# Reading a nanobody's interface with ZapA

The starting design is a nanobody modelled against a helical face of the bacterial cell division protein ZapA. All structures and binding changes here are computed predictions, not measurements.

Target sequence: MKSIKIKIYNREYNIKTDADEEYIHSLASFLEQRLKENTSQVIDLNIPYPLLLAVFKIADDFFRTKTELEEFKKRAEDRSKQLVQILDDALKNGDSRSAAPSEVSKPARQPGDQQEELFK

Starting nanobody: QVQLQESGGGLVQPGGSLRLSCAASGSTLRGRLVGWYRQVPGKERELVATISFNGTTYFADSARGRFTISRGNAKNTVYLQMNNLKPEDTAVYYCWSKRPTPRGEPTWGQGTQVTVSS

Here is the predicted structure of the unmutated complex.
Amino acid sequence: MKSIKIKIYNREYNIKTDADEEYIHSLASFLEQRLKENTSQVIDLNIPYPLLLAVFKIADDFFRTKTELEEFKKRAEDRSKQLVQILDDALKNGDSRSAAPSEVSKPARQPGDQQEELFK
Amino acid sequence: QVQLQESGGGLVQPGGSLRLSCAASGSTLRGRLVGWYRQVPGKERELVATISFNGTTYFADSARGRFTISRGNAKNTVYLQMNNLKPEDTAVYYCWSKRPTPRGEPTWGQGTQVTVSS
């Protein structure tokens, strides 16, 4: 167990943990960003330690899920490239012009079609 | 696995600026915690800055207000913009990347020398 000092707004907290320093600071920065999204001014906020730890656990669960999603996306992209290579190989024997685009990364729909509201 | 290559280091006068780049290959930086450590010979590495997958940043007190960190458009490059450099910023700067988990060995770059002298 080591003590890592973090700052959220103008308050310092000592976190006893065996987690890596850079990870703890990333959690603290994530929390501070979320707090700033809900106010435009610096506030004197004293976070009870149990609440701070609970929020860190929630953020940790979120980071883990996001990482798994990104790794899944990478595997899907790699598989798509593999399929394109198989198709290119299959076409080389019967097609005098086979310069099909190897990049099949564009989504079928535009990203702007999705609007999710924080509150309904 | 992921391989990291730093660039942009060099010699600069006090008050000057440098932009360090960290290019990833072999895998994606998406979803990973990425950042910079620096090391002065004979001392332990010092955390300088981090950037998370959602763009949230952290800076050590020594860097806050003078440095910024960002991801490139392709999201496989991370930049450290260093402004108003001071002699105490002289160090080897290491890019690193890891899963955003409580514990885990980072992947390290080779390091790039930054020297600030008058």
């Amino acid at each position: 167990m080591k003590s890592i000092k973090i700052k959220i707004y103008n308050r310092e907290y000592n976190i006893k943990t065996d987690a890596d320093e850079e990870y703890i600071h990333s959690l603290a920065s994530f929390l501070e960003q979320r707090l700033k999204e809900n106010t435009s001014q610096v506030i004197d906020l004293n976070i009870p330690y149990p609440l701070l730890l609970a929020v860190f656990k929630i953020a940790d669960d979120f980071f883990r899920t996001k990482t798994e999603l990104e790794e899944f996306k990478k595997r899907a992209e790699d598989r798509s490239k593999q399929l394109v290579q198989i198709l290119d190989d299959a076409l080389k024997n019967g097609d005098s012009r086979s310069a099909a685009p190897s990049e099949v990364s564009k989504p079928a729909r535009q990203p702007g079609d999705q609007q999710e509201e924080l509150f309904k | 696995q992921v391989q990291l290559q730093e660039s942009g280091g060099g010699l600069v006068q006090p008050g000057g600026s440098l932009r360090l780049s960290c290019a990833a290959s072999g895998s994606t930086l998406r979803g990973r915690l990425v950042g910079w450590y620096r090391q002065v010979p004979g001392k332990e590495r010092e955390l300088v800055a981090t950037i998370s997958f959602n763009g949230t940043t952290y800076f050590a007190d020594s860097a806050r207000g003078r440095f910024t960190i960002s991801r490139g458009n392709a999201k496989n490059t991370v930049y450290l913009q260093m402004n108003n450099l001071k002699p105490e910023d002289t160090a080897v700067y290491y890019c690193w990347s890891k899963r955003p988990t409580p514990r885990g060995e980072p992947t390290w770059g080779q390091g790039t020398q930054v020297t600030v002298s008058s």

Numbering is sequential along each chain, without an antibody scheme. The binder's CDR3 stretches from the target's acidic loop at Asp18 and Asp20 to its helix bearing Phe63 and Thr67. CDR2 lies against target His25, Ser29, Phe30 and Phe63, while CDR1 reaches target Glu70 and Lys74. The binder's Tyr37, Leu47, Trp96 and Lys98 gather around target Glu22.

Every swap is in the binder. Each variant is built on the running best and compared with it, and its swaps carry forward only if it takes that place.

## 1. Arg103Phe

In CDR3, Arg103 forms a salt bridge with target Asp18. Should Arg103Phe go into affinity maturation?

Prediction: No, it seems to undermine binding badly. No reliable pose emerges. Phenylalanine cannot pair with a carboxylate and probably suits this acidic loop poorly.

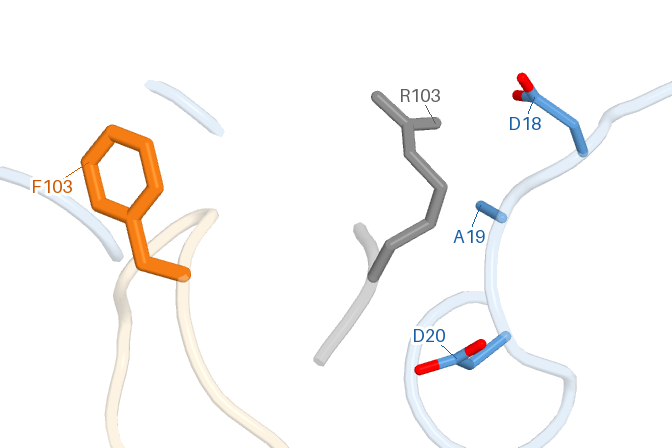
Arg103Phe superimposed near target Asp18 and Asp20, with the old side chain gray, the new one orange and target residues blue. Each close-up shows one of several predicted models, with close polar atoms joined by dashes; the text follows the consensus of the predictions, so the two can differ.

## 2. Asn54Trp + Arg103Asn

Asn54 in CDR2 rests on target Phe30, and Arg103 pairs with target Asp18. Is binding lower or higher after Asn54Trp + Arg103Asn?

Prediction: Much lower. The binder's placement becomes uncertain. Added bulk, lost charge or both could be responsible.

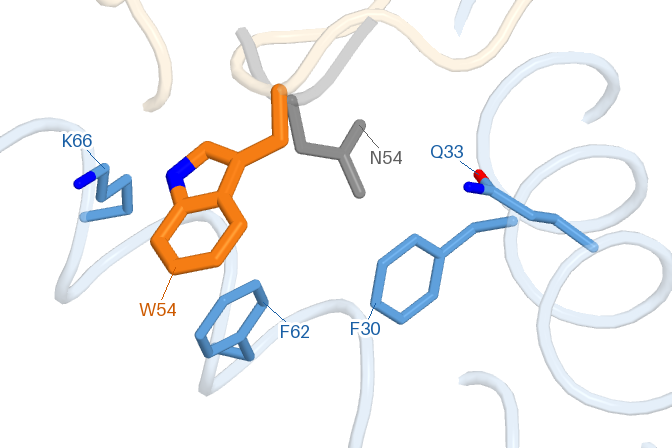
Asn54Trp superimposed near target Phe30, Gln33, Phe62 and Lys66.

## 3. Pro100Ala

CDR3's Pro100 lies against target Phe63 and Thr67. Should we expect Pro100Ala to improve the binder?

Prediction: No, expect no meaningful change. Alanine gives up target Thr67 but keeps Phe63, so proline's ring appears dispensable.

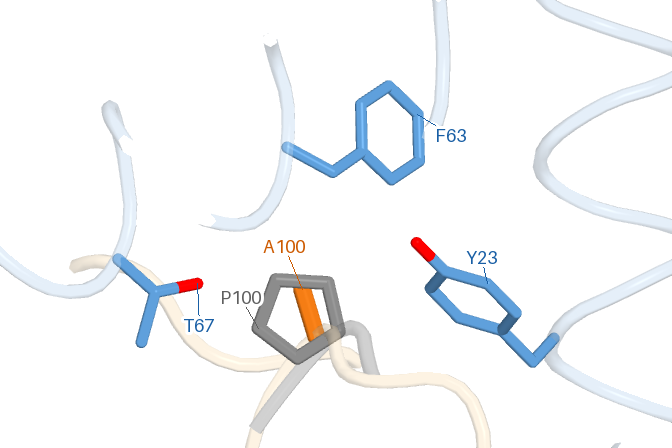
Pro100Ala with target Tyr23, Phe63 and Thr67.

## 4. Ser52Val + Phe53Ala

In CDR2, Ser52 grazes target Ser26, while Phe53 nestles against target Phe62, Phe63 and Lys66. Does Ser52Val + Phe53Ala give a stronger binder, a weaker one or no change?

Prediction: A weaker binder. Val52 meets target Ser26 and Phe63, but Ala53 makes no lasting contact, and the binder's Gly31 and Pro100 let go of target Thr67. Either swap may have unsettled the neighbouring loops.

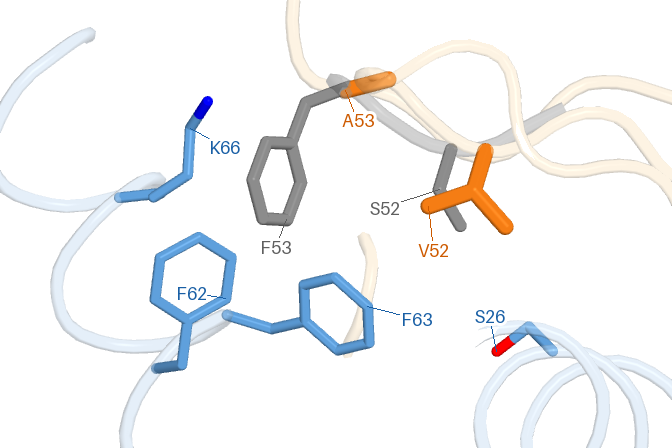
Ser52Val + Phe53Ala with target Ser26, Phe62, Phe63 and Lys66.

## 5. Asn54Phe + Thr101Arg

Asn54 touches target Phe30, and CDR3's Thr101 only brushes target Tyr23. Does Asn54Phe + Thr101Arg weaken binding?

Prediction: Yes, severely. The binder docks differently, with Phe54 among target Tyr23, Ile24, Leu27 and Phe56, and Arg101 contributing little contact. The new ring may favor another greasy patch, though neither swap is tested alone.

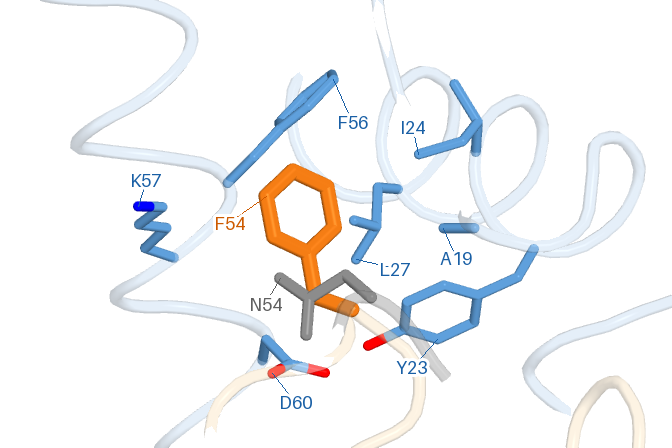
Asn54Phe near target Tyr23, Ile24, Leu27 and Phe56, with the two designs superimposed.

## 6. Leu33Ile + Pro102Leu

CDR1's Leu33 sits on target Glu22 and Ser26. CDR3's Pro102 touches target Tyr23 and Asp60 and shares a backbone hydrogen bond with target Asp20. Does Leu33Ile + Pro102Leu tighten or loosen the modelled complex?

Prediction: It loosens it greatly, leaving no dependable pose. Proline may hold the backbone in shape for that hydrogen bond, but Ile33 could share the blame.

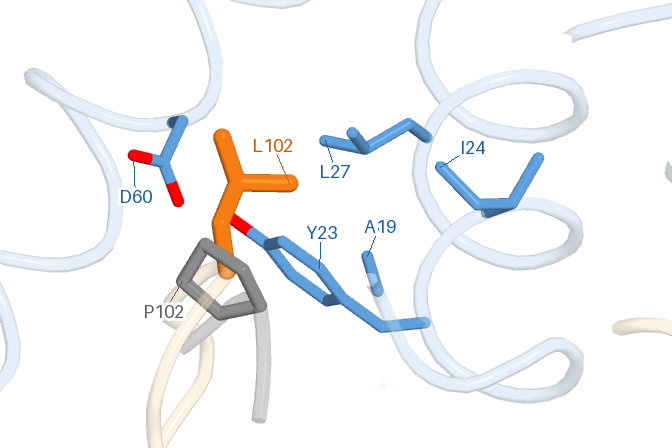
Pro102Leu with target Tyr23, Ile24, Leu27 and Asp60.

## 7. Gly31Thr + Leu33Ile

In CDR1, Gly31's backbone hydrogen-bonds to target Thr67, and Leu33 contacts target Glu22 and Ser26. Does Gly31Thr + Leu33Ile belong in affinity maturation?

Prediction: No, it seems to reduce binding. Thr31 leans on target Glu70, Ile33 shifts from target Glu22 to Tyr23, and the binder's Arg30 loses its salt bridge to Glu70. Two side chains that branch near the backbone may distort the loop.

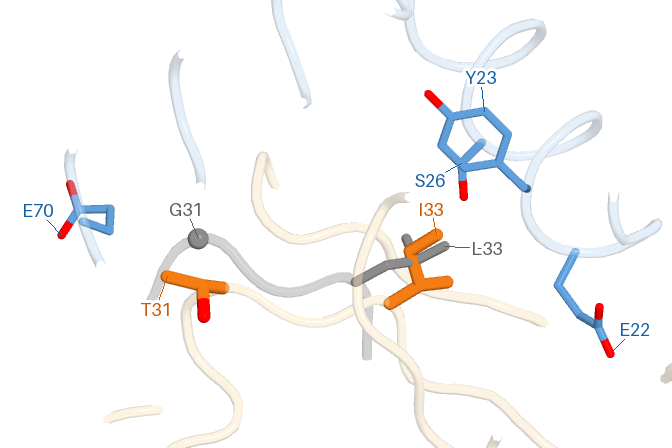
Gly31Thr + Leu33Ile with target Glu22, Tyr23, Ser26 and Glu70.

## 8. Pro100Asn

Pro100 rests on target Phe63 and Thr67. Is binding lower or higher after Pro100Asn?

Prediction: Far lower. The model cannot settle on a pose. Since alanine is tolerated, the likelier problem is a polar amide poorly accommodated beside the target's aromatic rings.

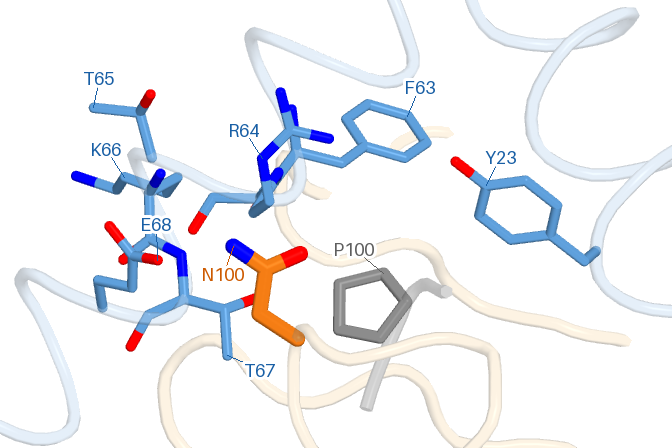
Pro100Asn superimposed near target Tyr23, Phe63 and Thr67.

## 9. Phe53Val + Lys98His

Phe53 covers target Phe62, Phe63 and Lys66, while CDR3's Lys98 forms salt bridges with target Asp20 and Glu22. Should we expect Phe53Val + Lys98His to help?

Prediction: No, expect a steep decline. No convincing pose remains. Histidine, shorter and mostly neutral, is unlikely to bridge both acids, although Val53 may also matter.

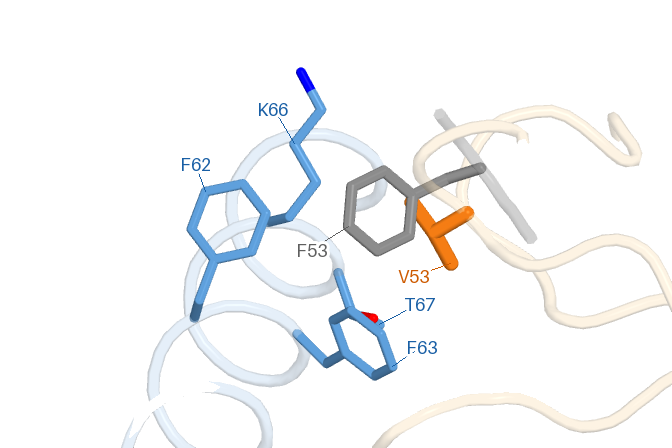
Phe53Val superimposed near target Phe62, Phe63, Lys66 and Thr67.

## 10. Thr50Asn

CDR2's Thr50 has only glancing contact with target Glu22. Where does Thr50Asn belong: stronger, weaker or unchanged?

Prediction: Unchanged. Asn50 hydrogen-bonds to the backbone of target Glu22, while the binder's Gly31 loses its bond to target Thr67. Gain and loss may cancel.

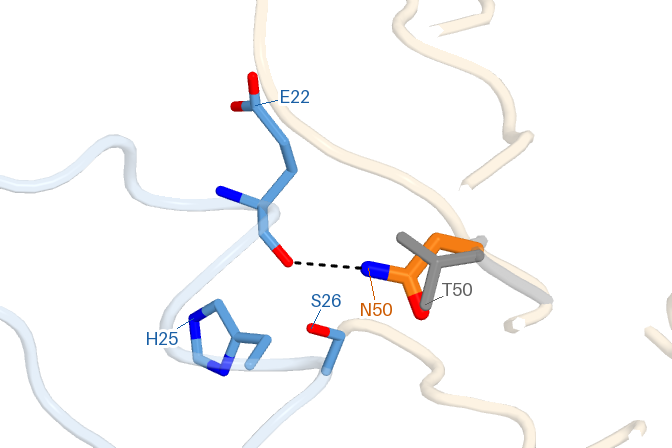
Thr50Asn with target Glu22, His25 and Ser26.

## 11. Phe53Asp + Asn54Asp

Phe53 lies on target Phe62, Phe63 and Lys66, and Asn54 on target Phe30. Does Phe53Asp + Asn54Asp weaken binding?

Prediction: No, it strengthens it, and this variant becomes the running best. Asp53 forms a salt bridge with target Lys66, and Asp54 sits loosely near target Phe30 and Arg34. Negative charge plausibly suits these basic neighbours, though the credit cannot be divided.

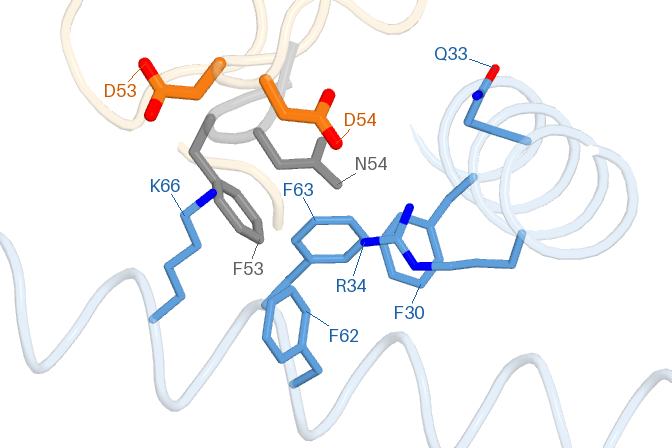
Phe53Asp + Asn54Asp with target Phe30, Arg34, Phe63 and Lys66.

## 12. Tyr58Ser + Arg103Asn

CDR2's Tyr58 contacts and hydrogen-bonds to target His25, and Arg103 lies against target Asp18. Does Tyr58Ser + Arg103Asn tighten or loosen the modelled complex?

Prediction: It loosens it. Ser58 hardly reaches the target. Asn103 hydrogen-bonds to target Asp20 and the backbone of Asp18, but the binder's Gly104 loses its bond to Asp20. The new bonds apparently fail to make up for the missing ring, charge or both.

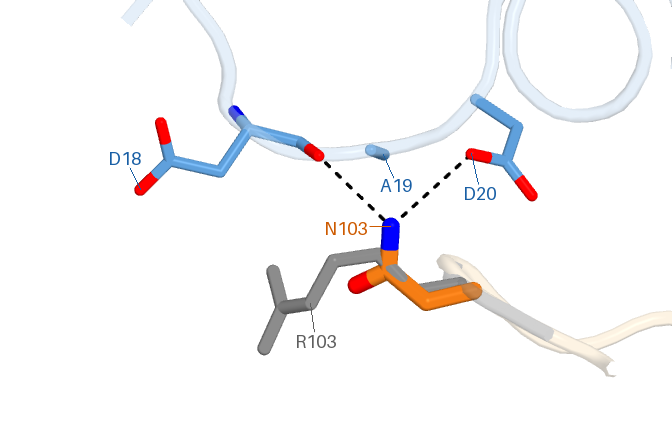
Arg103Asn with target Asp18, Ala19 and Asp20.

## 13. Arg30Ser

CDR1's Arg30 forms a salt bridge with target Glu70. Is Arg30Ser worth taking into affinity maturation?

Prediction: Optional, as binding seems unaffected. Ser30 has no persistent contact, suggesting that this salt bridge contributes little.

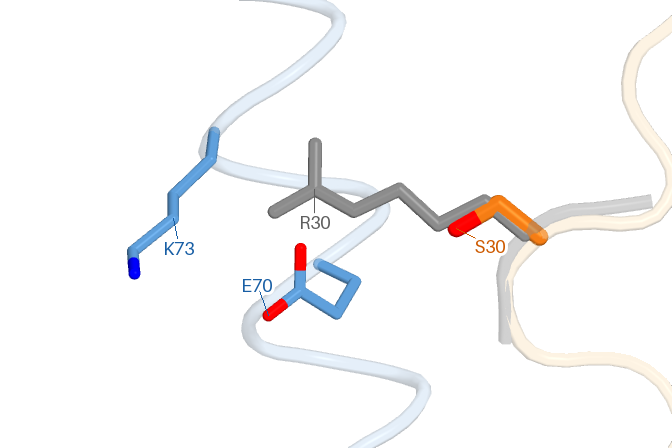
Arg30Ser with target Glu70 and Lys73.

## 14. Asp53Gly + Tyr58Phe

Asp53 pairs with target Lys66, and Tyr58 offers target His25 both a ring and a hydrogen bond. Is binding lower or higher after Asp53Gly + Tyr58Phe?

Prediction: Neither, it is essentially the same. Gly53 falls out of contact, while Phe58 stays against target His25. Unless the swaps offset each other, neither that salt bridge nor the hydroxyl is essential.

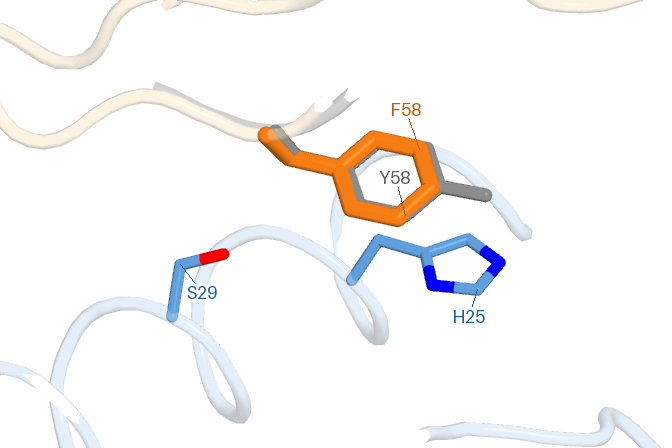
Tyr58Phe with target His25 and Ser29.

## 15. Thr28Asp + Thr101Leu

In the running best, CDR1's Thr28 makes no stable contact, and Thr101 skims target Tyr23. Should we expect Thr28Asp + Thr101Leu to improve the binder?

Prediction: Yes, improvement is expected, and this is the new running best. Asp28 forms a salt bridge and a backbone hydrogen bond with target Lys74, and Leu101 settles against target Arg64 and Thr67. Charge pairing, added nonpolar contact or both may explain the gain.

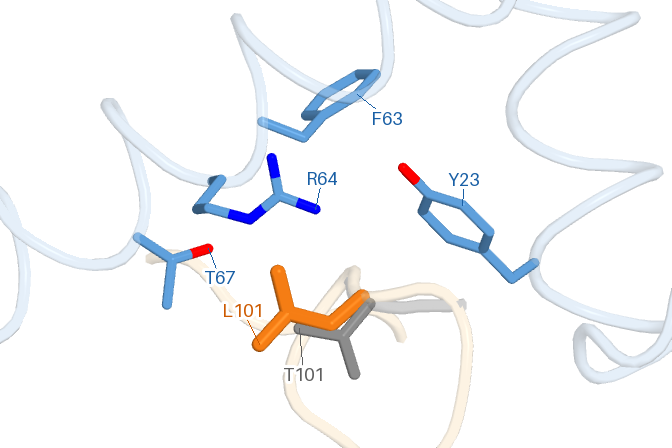
Thr101Leu with target Tyr23, Phe63, Arg64 and Thr67.

## 16. Pro100His

Pro100 now only grazes target Tyr23, Phe63 and Thr67. Does Pro100His give a stronger binder, a weaker one or no change?

Prediction: A stronger binder, which takes over as the running best. His100 fits against target Tyr23 and Phe63 and hydrogen-bonds to target Ser26. The binder's Asp54 also gains a salt bridge to target Arg34. Histidine probably succeeds by combining a polar group with an aromatic ring, which asparagine lacks.

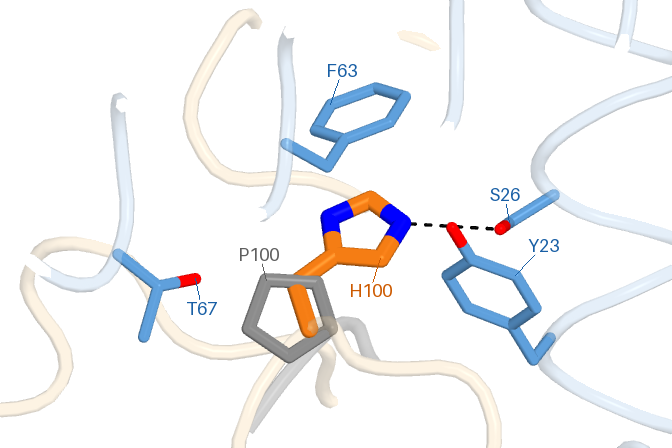
Pro100His with target Tyr23, Ser26, Phe63 and Thr67.

## 17. Asp53Tyr

Asp53 pairs with target Lys66 but also lies near the like-charged target Glu70. Does Asp53Tyr weaken binding?

Prediction: Yes, it does. Tyr53 covers target Phe62, Phe63 and Lys66, but the salt bridge goes and the binder's Leu101 leaves target Thr67. Given glycine's earlier showing, a ring's bulk may cost more than the lost charge.

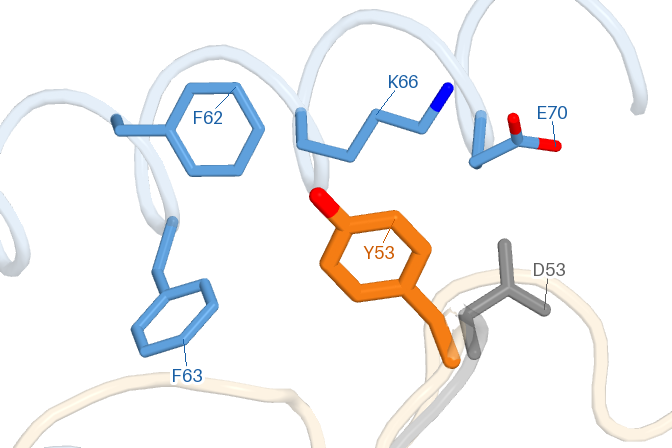
Asp53Tyr with target Phe62, Phe63, Lys66 and Glu70.

## 18. His100Phe + Pro102Ile

His100 engages target Tyr23, Ser26 and Phe63, while Pro102 holds target Asp20 and Tyr23. Does His100Phe + Pro102Ile tighten or loosen the modelled complex?

Prediction: It loosens it sharply. The pose changes, moving Phe100 toward target Ser29, Phe30 and Gln33 and leaving Ile102 with only faint contacts. Losing histidine's hydrogen bond or proline's rigidity could each dislodge CDR3.

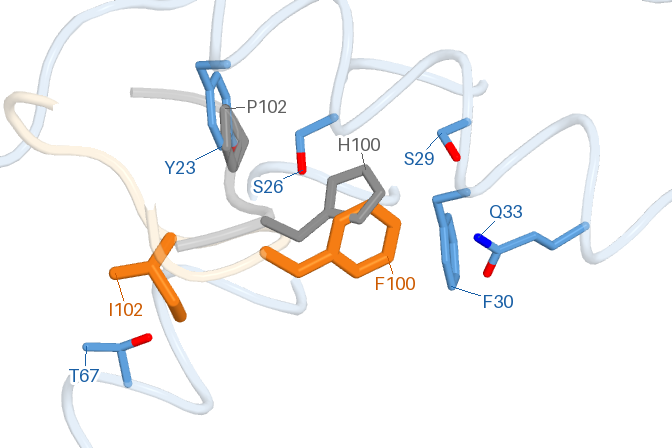
His100Phe + Pro102Ile near target Tyr23, Ser26, Phe30 and Gln33, with the two designs superimposed.

## 19. Arg99Asp + Leu101Ile

CDR3's Arg99 forms a salt bridge with target Glu71, and Leu101 lies on target Arg64 and Thr67. Should Arg99Asp + Leu101Ile go into affinity maturation?

Prediction: No, it seems to damage binding heavily. Asp99 puts negative charge beside target Glu71, and Ile101 merely brushes target Tyr23. Repulsion and lost packing probably both contribute.

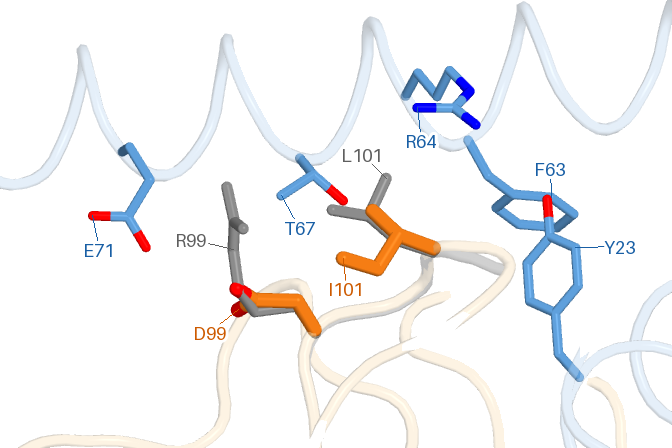
Arg99Asp + Leu101Ile with target Tyr23, Arg64, Thr67 and Glu71.

## What ZapA wants from a binder

The overall best is variant 16, carrying Thr28Asp + Phe53Asp + Asn54Asp + Pro100His + Thr101Leu. It has a confidently modelled interface and is predicted to bind far better than the starting design.

Final nanobody: QVQLQESGGGLVQPGGSLRLSCAASGSDLRGRLVGWYRQVPGKERELVATISDDGTTYFADSARGRFTISRGNAKNTVYLQMNNLKPEDTAVYYCWSKRHLPRGEPTWGQGTQVTVSS

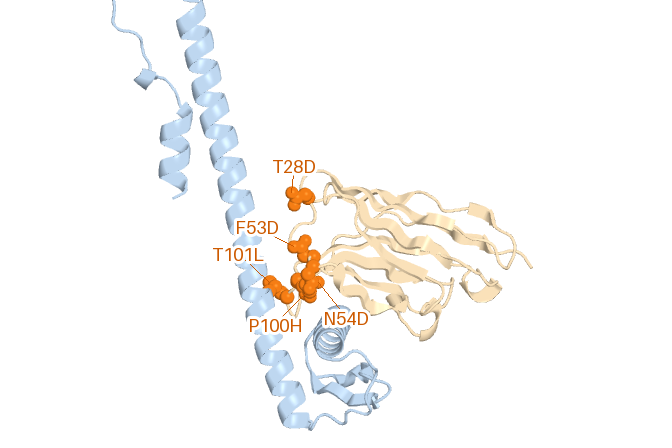
The final complex, with ZapA pale blue, the binder pale orange and the changed side chains as orange spheres.

The predictions favor an interface centred on CDR3, with positive charges facing the target's acids: Lys98 at Asp20 and Glu22, Arg99 at Glu71, and Arg103 at Asp18. Between them, they favor a hydrogen-bonding ring at binder position 100, leucine at 101 and proline at 102. Of these positions, only 100 and 103 are changed alone, so the rest are less certain.

In CDR2, the predictions favor aspartates at 53 and 54, facing target Lys66 and Arg34, and an aromatic ring at 58 against target His25. The binder's Tyr37, Leu47 and Trp96 surround target Glu22 in both the starting and final models but go untested. CDR1's outer contacts seem less important: Arg30 is replaceable, and Asp28's salt bridge does not persist in the final model.

The predictions argue against removing CDR3's positive charges, replacing Pro102 or putting asparagine at 100. They also disfavor variants that introduce large rings at 53 or 54, or isoleucine at 33.